The target is a DUF3846 domain-containing protein from Bacillus cereus: MKNYIRVVLVEAGNPEIKIIEKWEHTLDTVQQFVGGMIQPIRVNSSVTLWMNEEGKMQQLEPNFNLLNKEGVPVDTVVGNVIIAGTNSEGDDVSLTDEEIELLQERFINRHMFQL

The starting design is a 75-residue minibinder: MTVEFLREDEDATYYRLTFAGETFTMRVRYDENLRLWRIVLRLDGTDDWFMAVAPSPRGVLTAAERFLERRRALQ

Predicted complex (target, then binder):
Amino acid sequence: MKNYIRVVLVEAGNPEIKIIEKWEHTLDTVQQFVGGMIQPIRVNSSVTLWMNEEGKMQQLEPNFNLLNKEGVPVDTVVGNVIIAGTNSEGDDVSLTDEEIELLQERFINRHMFQL
Amino acid sequence: MTVEFLREDEDATYYRLTFAGETFTMRVRYDENLRLWRIVLRLDGTDDWFMAVAPSPRGVLTAAERFLERRRALQ
């Protein structure tokens, strides 16, 4: 069964994030978008960022910085990012309306993402 | 890092994993949509849980250890 979920796409070089209501969440689609093998970074208990595992080695375009709770930059995210919901079993699920609003707020400064 | 098999059900395999003085219950399963192995690490005695992925079953322990090393470095 194909897995279609609501996600947010954050393309490097694109000033606007994109909400995709029915993202086909499969290996081929995800790897095509990020450009390689994927790794997760969790935003919170229900939201996960997916990005290229080797993006820095591949010298992918810088996208945004991750800030810790004190507002200090702790990492640079490079390449395209897919943001999806995550349930307590670690499965990818649709982002909720509240999670979409959170992401829109976090990307008001498009290049600084507060964890 | 030490790893002990706990059990297996129809969906996943479970291990006890000890790393740097912390003990986790590690749940490992194959994701058919992404064709990768999902690794869920729950810190024993808490509701905190974390996730890593591996492209093959042989890579599961390496991926878990790499995640835990990164997590410790950021603390």
């Amino acid at each position: 069964m194909k897995n279609y979920i609501r996600v947010v796409l954050v393309e490097a070089g694109n000033p606007e994030i994109k909400i995709i209501e029915k993202w086909e969440h499969t290996l081929d689609t995800v790897q095509q978008f990020v450009g390689g093998m994927i790794q997760p970074i969790r935003v919170n208990s229900s939201v996960t960022l997916w990005m290229n595992e080797e993006g820095k080695m591949q010298q992918l375009e810088p996208n945004f910085n991750l800030l810790n709770k004190e507002g200090v930059p702790v990492d640079t995210v490079v390449g395209n990012v897919i943001i999806a919901g995550t349930n307590s079993e670690g499965d990818d699920v649709s982002l909720t309306d509240e999670e979409i609003e959170l992401l829109q707020e976090r990307f008001i400064n498009r290049h600084m993402f507060q964890l | 890092m030490t790893v002990e098999f706990l059990r297996e059900d129809e969906d996943a395999t479970y291990y006890r994993l000890t790393f740097a003085g912390e003990t986790f219950t590690m749940r490992v399963r194959y994701d058919e949509n992404l064709r990768l192995w999902r690794i869920v690490l729950r810190l024993d005695g808490t509701d905190d849980w974390f996730m890593a992925v591996a492209p093959s079953p042989r890579g599961v322990l390496t991926a878990a250890e790499r995640f835990l090393e990164r997590r410790r470095a950021l603390q």

The site centers on target strands carrying Ile38, Pro40 and Trp50, which offer nonpolar surface to the binder's sheet. Around them lie an acidic stretch from Glu89 to Asp92, the charged residues Arg42 and Glu53, and a loop and helix running from His25 to Val30. All structures and binding outcomes here are computed predictions, and none comes from an experiment. Each trial makes one or more replacements in the parent, the best design so far, and is judged against it.

What does L34V do in a binder loop? It is predicted to be severely damaging. Leu34 rests against the target's His25, Thr26 and Val30, whereas the valine variant has no reliable placement on the target. Valine is shorter and branches close to the backbone, so it may fail to reach this patch or may strain the loop.

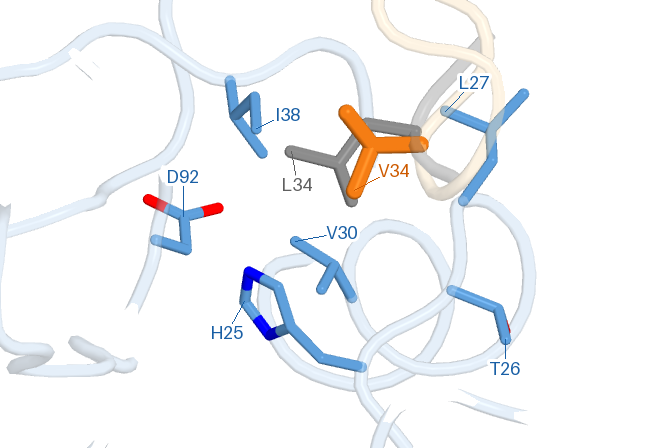
L34V near target His25, Thr26 and Val30, with the old side chain gray, the new one orange and target residues blue. Dashes in these pictures mark polar contacts in a single prediction; the description keeps to bonds found in a majority of the models.

How do R27Q, V40Y and M51Q fare together in the binder's sheet? The set is predicted to be damaging. Gln27 gives up a faint contact with target Glu89, while Tyr40 gains a hydrogen bond to the target's Gly90 backbone. Met51 lay against target Pro40, Thr48, Trp50 and Gly90, but Gln51 keeps only Pro40 and a hydrogen bond to Thr48. A polar amide may suit this largely nonpolar patch poorly, though the blame cannot be assigned.

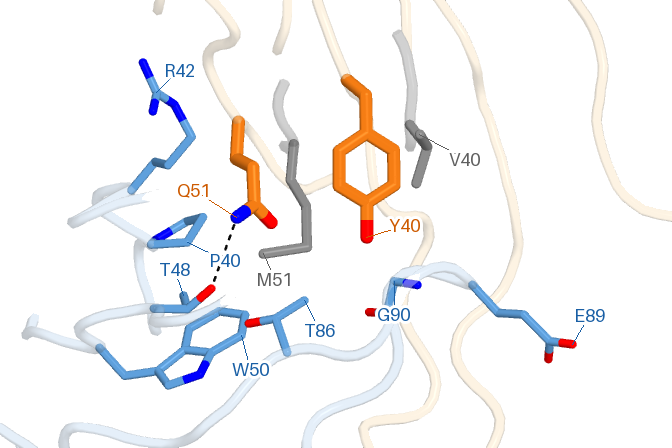
M51Q and V40Y with target Pro40, Thr48, Trp50 and Gly90.

What about W49V with M51L? This pair is also predicted to be damaging. The binder's loop residue Trp49 spreads over target Arg42, Thr86, Asn87, Ser88 and Gly90, with a backbone hydrogen bond to that arginine, which Val49 only grazes. Leu51 retains target Pro40 and Trp50. Losing the broad indole ring is a plausible cost, but this trial alone cannot separate the replacements.

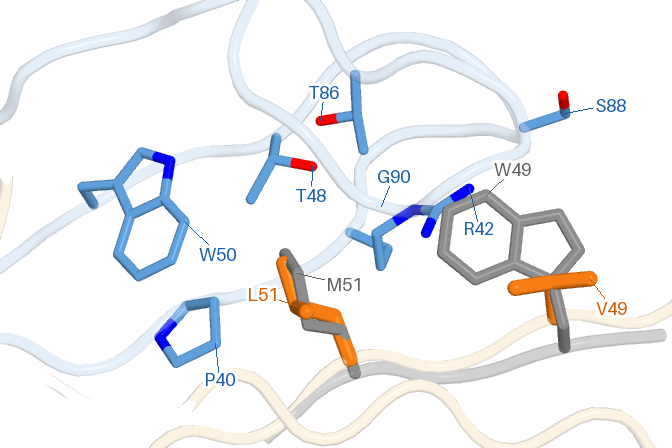
M51L and W49V with target Pro40, Arg42, Trp50 and Ser88.

How does R38V, on the binder's fourth strand, affect the complex? The replacement is predicted to be highly damaging. Arg38 lies against target Trp50, hydrogen bonds to the Gly90 backbone and forms a salt bridge with Asp92. With valine, no dependable complex emerges, probably because a short hydrocarbon offers neither arginine's reach nor its charged tip.

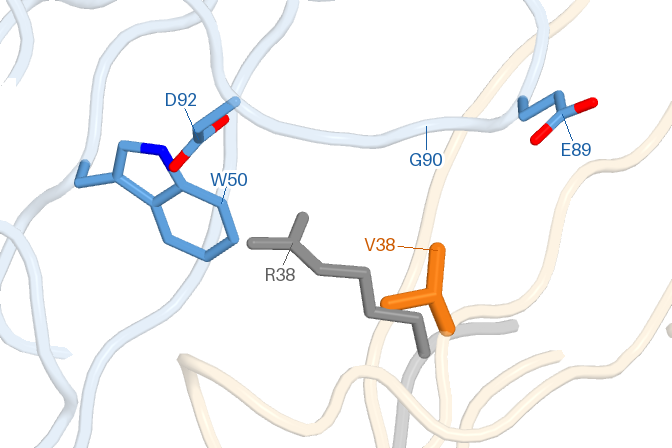
R38V with target Trp50, Gly90 and Asp92.

What happens with R27K on the third strand? It is predicted to be tolerated, with no real change. Arg27 only brushes target Glu89, while Lys27 forms a salt bridge with it. Exposed ion pairs compete with water, which may be why this one adds so little. The starting design remains the parent.

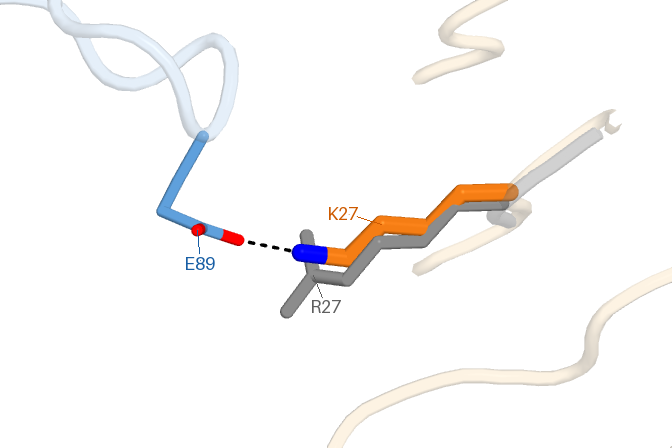
R27K beside target Glu89.

And M51L by itself? The replacement is predicted to be advantageous. Leu51, on the fifth strand, keeps methionine's contacts with target Pro40 and Trp50 and lets go of Thr48 and Gly90. Leucine is less flexible and may settle against those rings at a lower cost. This design becomes the parent, and its result points to W49V as the liability in the earlier pair.

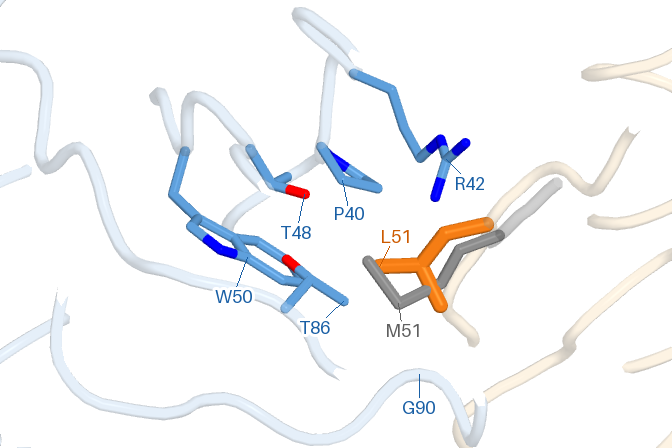
M51L with target Pro40, Thr48, Trp50 and Gly90.

Where do W49A and R58E take the new parent? Together they are predicted to be strongly damaging. Trp49 touches target Arg42, Thr86 and Gly90, whereas Ala49 scarcely meets the arginine and loses the backbone hydrogen bond to it. Position 58, in the binder's helix, makes no lasting target contact in either form. The missing ring is the more visible loss, although the charge reversal could also matter.

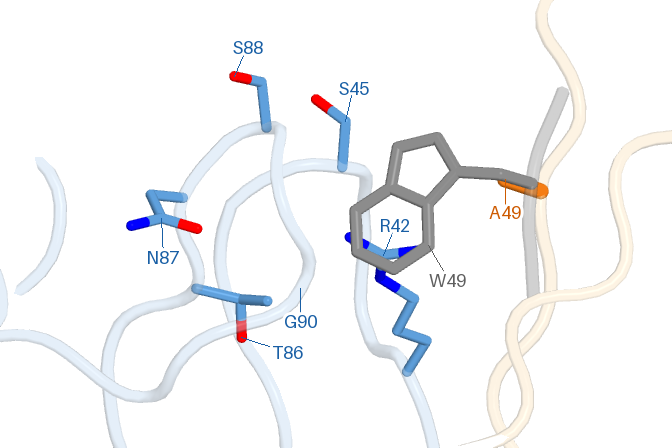
W49A with target Arg42, Thr86 and Gly90.

Does R72A, in the binder's helix, make a difference? It is predicted to be tolerated, leaving the design about level. Neither arginine nor alanine holds a contact with the target here, and alanine suits helices well. The parent is unchanged.

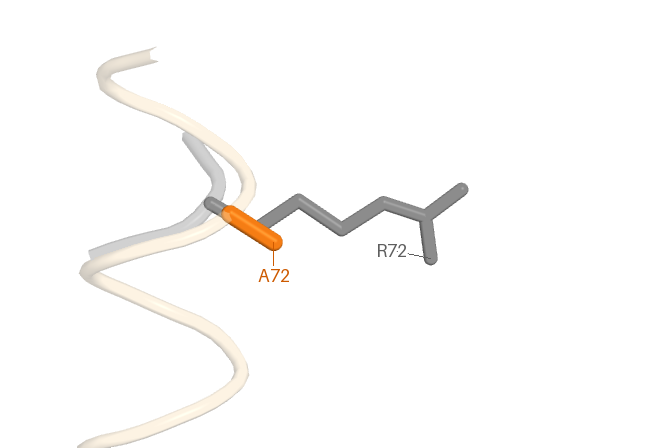
R72A, with no target residue close enough to draw.

What if R42F joins W49A and R58E? This combination is predicted to be advantageous. The binder's Arg42, on the fourth strand, hydrogen bonds to the target's Ser88 backbone, while Phe42 has no stable target contact. Ala49 retains some packing against the target's own Arg42, Glu58 stays off the interface, and binder Arg27 and Arg29 gain contacts with target Glu89.

Since the other two replacements fared badly in this same parent, R42F makes the difference in this setting. Its direct contacts do not show why, though phenylalanine might fill space vacated by the tryptophan. All three are carried forward.

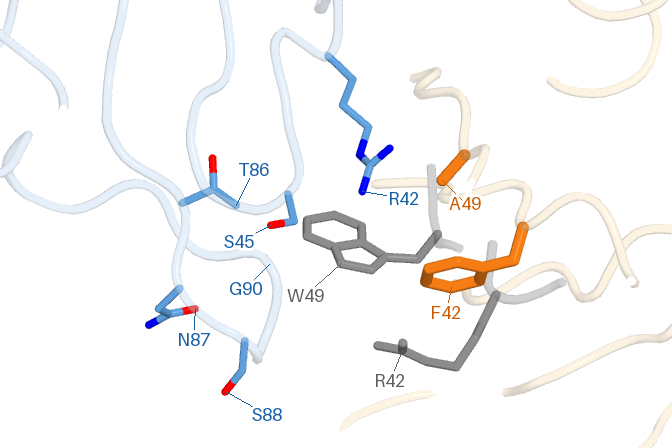
W49A and R42F with target Arg42, Thr86, Ser88 and Gly90.

How does the binder respond to E10P, F50P and S56T, all in loops? The prediction is that they are very damaging. None of the original residues contacts the target steadily, and of the new ones only Pro50 skims target Arg42. Binder Ala49 trades its packing on that arginine for a backbone hydrogen bond. Such small shifts explain little, so the prolines may be straining the binder itself.

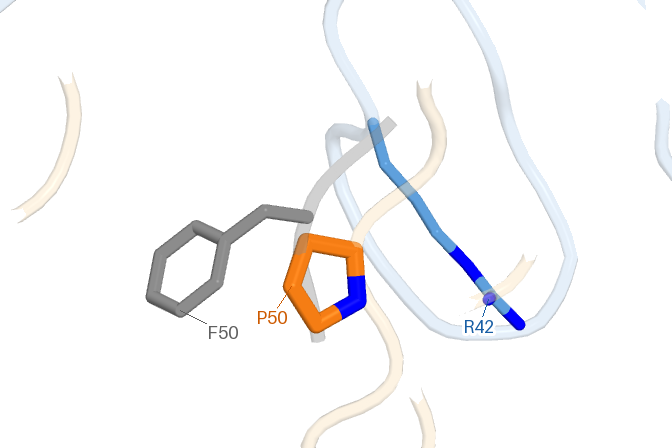
F50P near target Arg42.

What comes of A49Y, L51F and R66K? The trio is predicted to be severely damaging. In the parent, Ala49 touches target Arg42, Leu51 sits on target Pro40, Arg42 and Thr48, and the helix residue Arg66 forms a salt bridge with target Glu53. The variant cannot be placed with confidence. Added aromatic rings may crowd the interface, but no single replacement can be held responsible.

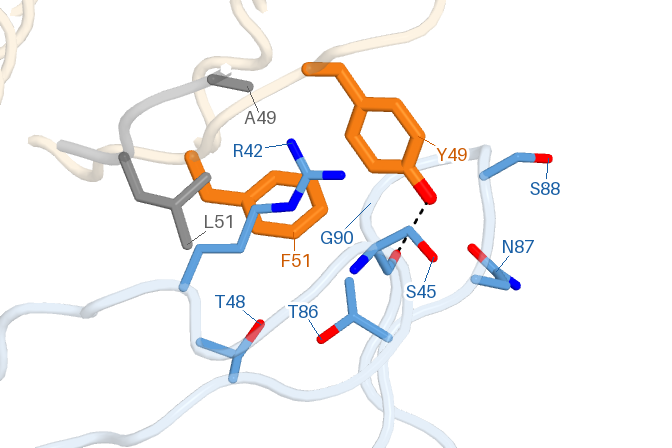
L51F and A49Y with target Arg42, Thr48 and Thr86.

What does F50P do alone? It is predicted to be heavily damaging. Neither Phe50 nor Pro50 engages the target, and neighboring Ala49 again exchanges packing on target Arg42 for a backbone hydrogen bond. The cause may be internal, since proline restricts the backbone and removes a large ring that could support the fold.

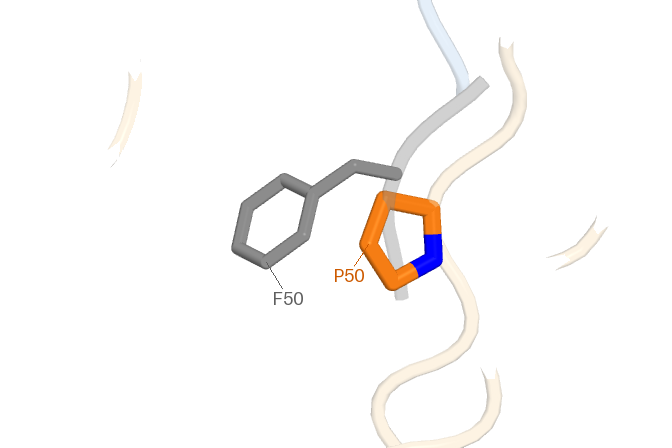
F50P, with no target residue within drawing range.

And F50P paired with F67A in the helix? The pair is predicted to be advantageous. Neither position has a persistent target contact before or after. Elsewhere, binder Leu34 gains packing on target His25 and Ile38, while binder Arg29 loses its hydrogen bond to the target's Glu89 backbone.

Adding F67A thus reverses the effect of F50P, perhaps by letting the helix and sheet settle together differently. The contacts do not establish that mechanism, and F67A is not tried alone. Both replacements enter the parent.

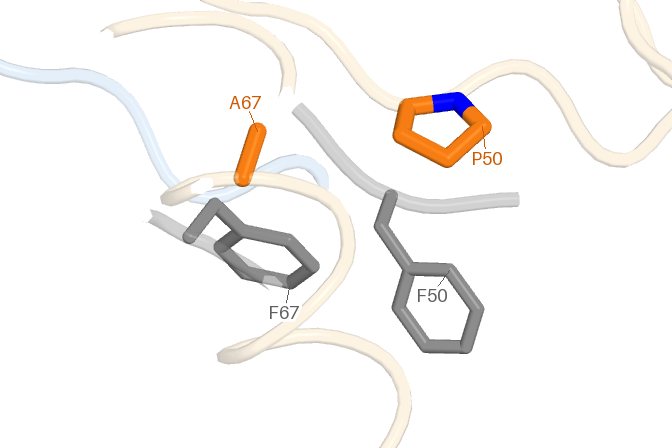
F50P and F67A, with no target residue near enough to show.

How does R29Y fare on the third strand? This replacement is predicted to be strongly damaging. Arg29 forms a salt bridge with target Asp91, and Tyr29 offers a neutral hydrogen bond instead. Binder Arg27 also loses its salt bridge with target Glu89. Positive charge appears to matter along this acidic stretch, and new packing by binder Ala49 and Pro50 does not compensate.

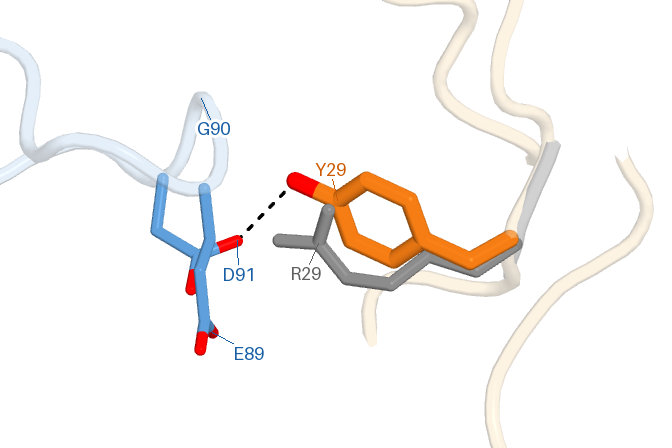
R29Y with target Glu89, Gly90 and Asp91.

What is the effect of A73G near the end of the binder's helix? It is predicted to be tolerated, with essentially no shift. Alanine and glycine both make only glancing contact with target Val74, so the methyl group seems to contribute little. The parent keeps its alanine.

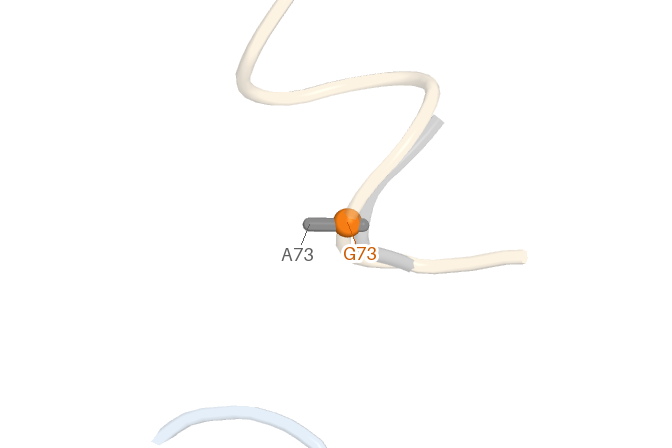
A73G, shown without nearby target residues.

What do L34Y and D47Y do in their loops? They are predicted to be highly damaging together. Leu34 contacts target His25, Thr26, Ile38 and Trp50. Tyr34 loses Trp50 but adds Leu27 and hydrogen bonds to His25 and Asp92, while position 47 moves from target Ser45 to Ser88. Meanwhile, binder Asn33 loses its backbone hydrogen bond with target Leu27. The larger ring at 34 may displace that loop, though D47Y could share the blame.

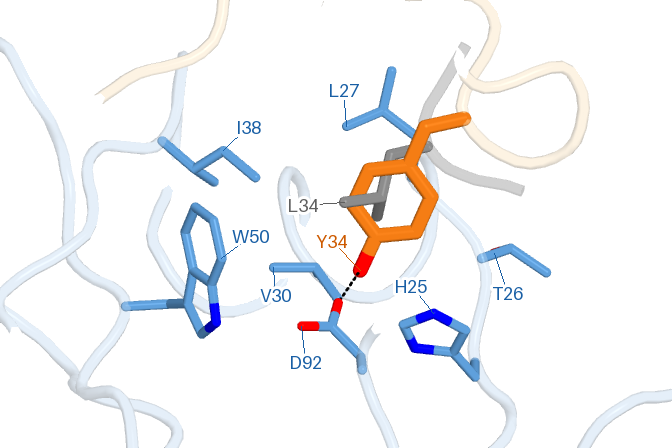
L34Y with target His25, Leu27, Ile38, Trp50 and Asp92.

How about L74Y at the tip of the helix? It is predicted to be tolerated, with no net gain. Leu74 rests on target Leu66 and Leu115. Tyrosine keeps these, reaches target Val74 and hydrogen bonds to Asp75, but binder Arg70 loses its hydrogen bond to the target's Pro40 backbone. Gain and loss may cancel, and the parent stays as it is.

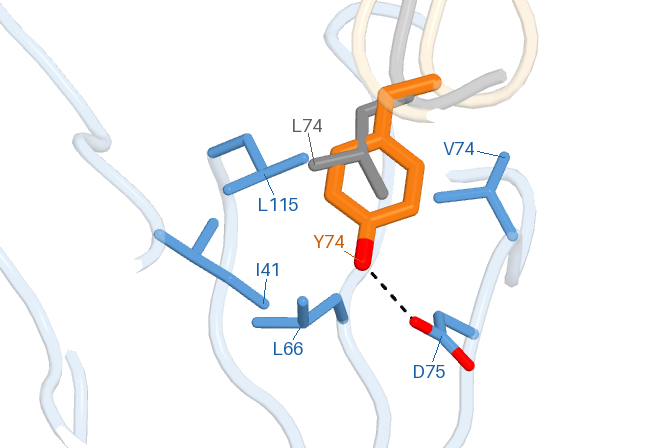
L74Y with target Leu66, Val74, Asp75 and Leu115.

What follows from R29N with L51K? The combination is predicted to be very damaging. Asn29 abandons arginine's salt bridge with target Asp91. Lys51 loses leucine's contact with target Trp50 and reaches the Gly90 backbone and Asp92. Binder Arg38, in turn, leaves Trp50 and Asp92 for Asp91. The lysine may be competing with Arg38, and lost charge at 29 is also suspect, given the R29Y result.

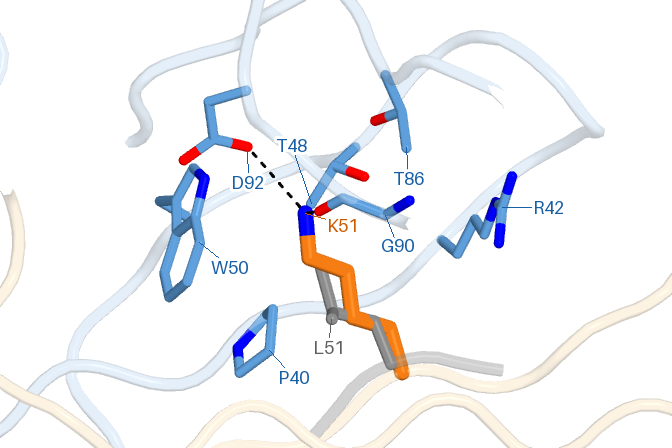
L51K with target Pro40, Trp50, Gly90 and Asp92.

What happens when R38H accompanies F42K? These replacements are predicted to be severely damaging. His38 only brushes target Trp50 and Gly90, losing arginine's hydrogen bond and its salt bridge with target Asp92. Lys42 drops the contact that Phe42 makes with target Glu89 in this parent. Histidine is shorter than arginine and mostly neutral, so the result fits that of R38V, although F42K may contribute.

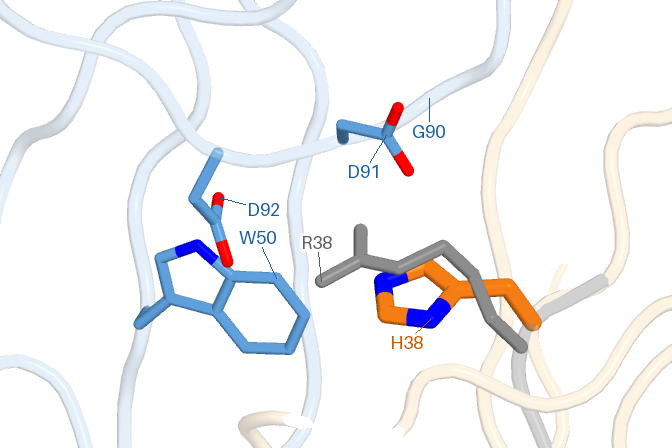
R38H with target Trp50, Gly90 and Asp92.

The best design overall carries R42F, W49A, F50P, M51L, R58E and F67A. It is predicted to be a large improvement on the start, with a confidently modelled interface: MTVEFLREDEDATYYRLTFAGETFTMRVRYDENLRLWRIVLFLDGTDDAPLAVAPSPEGVLTAAERALERRRALQ

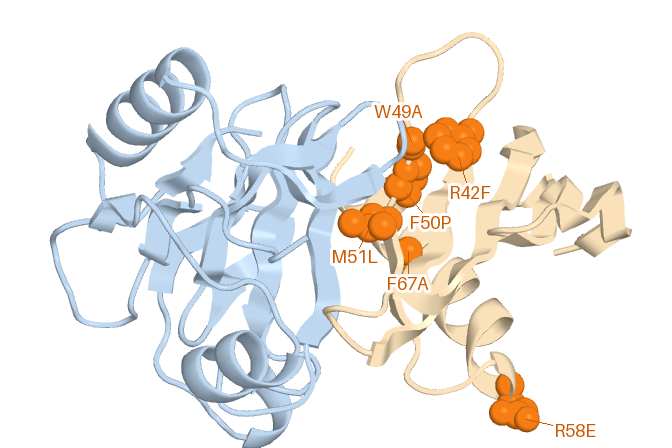
The final complex, with the target pale blue, the binder pale orange and side chains that differ from the start as orange spheres.

For this target, the predictions favor long, positively charged side chains facing the acidic stretch. Binder Arg38 spans target Trp50, Gly90 and Asp92, and Arg29 pairs with Asp91. Every variant that replaces either fares much worse. Position 27, beside target Glu89, accepts lysine as well as arginine.

They also favor medium-sized aliphatic residues on the nonpolar surface. Binder Leu51 and Val53 cover target Pro40 and Trp50, while Leu34 fits among His25, Thr26, Ile38 and Trp50. Valine at 34 is best avoided, and so, on the weaker evidence of combined replacements, are tyrosine at 34 and glutamine, lysine or phenylalanine at 51. Around this core, the modelled interface holds binder Asn33 to the target's Leu27 backbone and pairs binder Arg35 with target Asp28, Arg66 with Glu53 and Arg70 with Gln39. Binder position 74 accepts leucine or tyrosine.

Finally, the predictions favor certain replacements only in company: Ala49 and Glu58 with Phe42, and Pro50 with Ala67. These are best kept together, and extra contacts elsewhere are no reason to disturb the central arginines and leucines.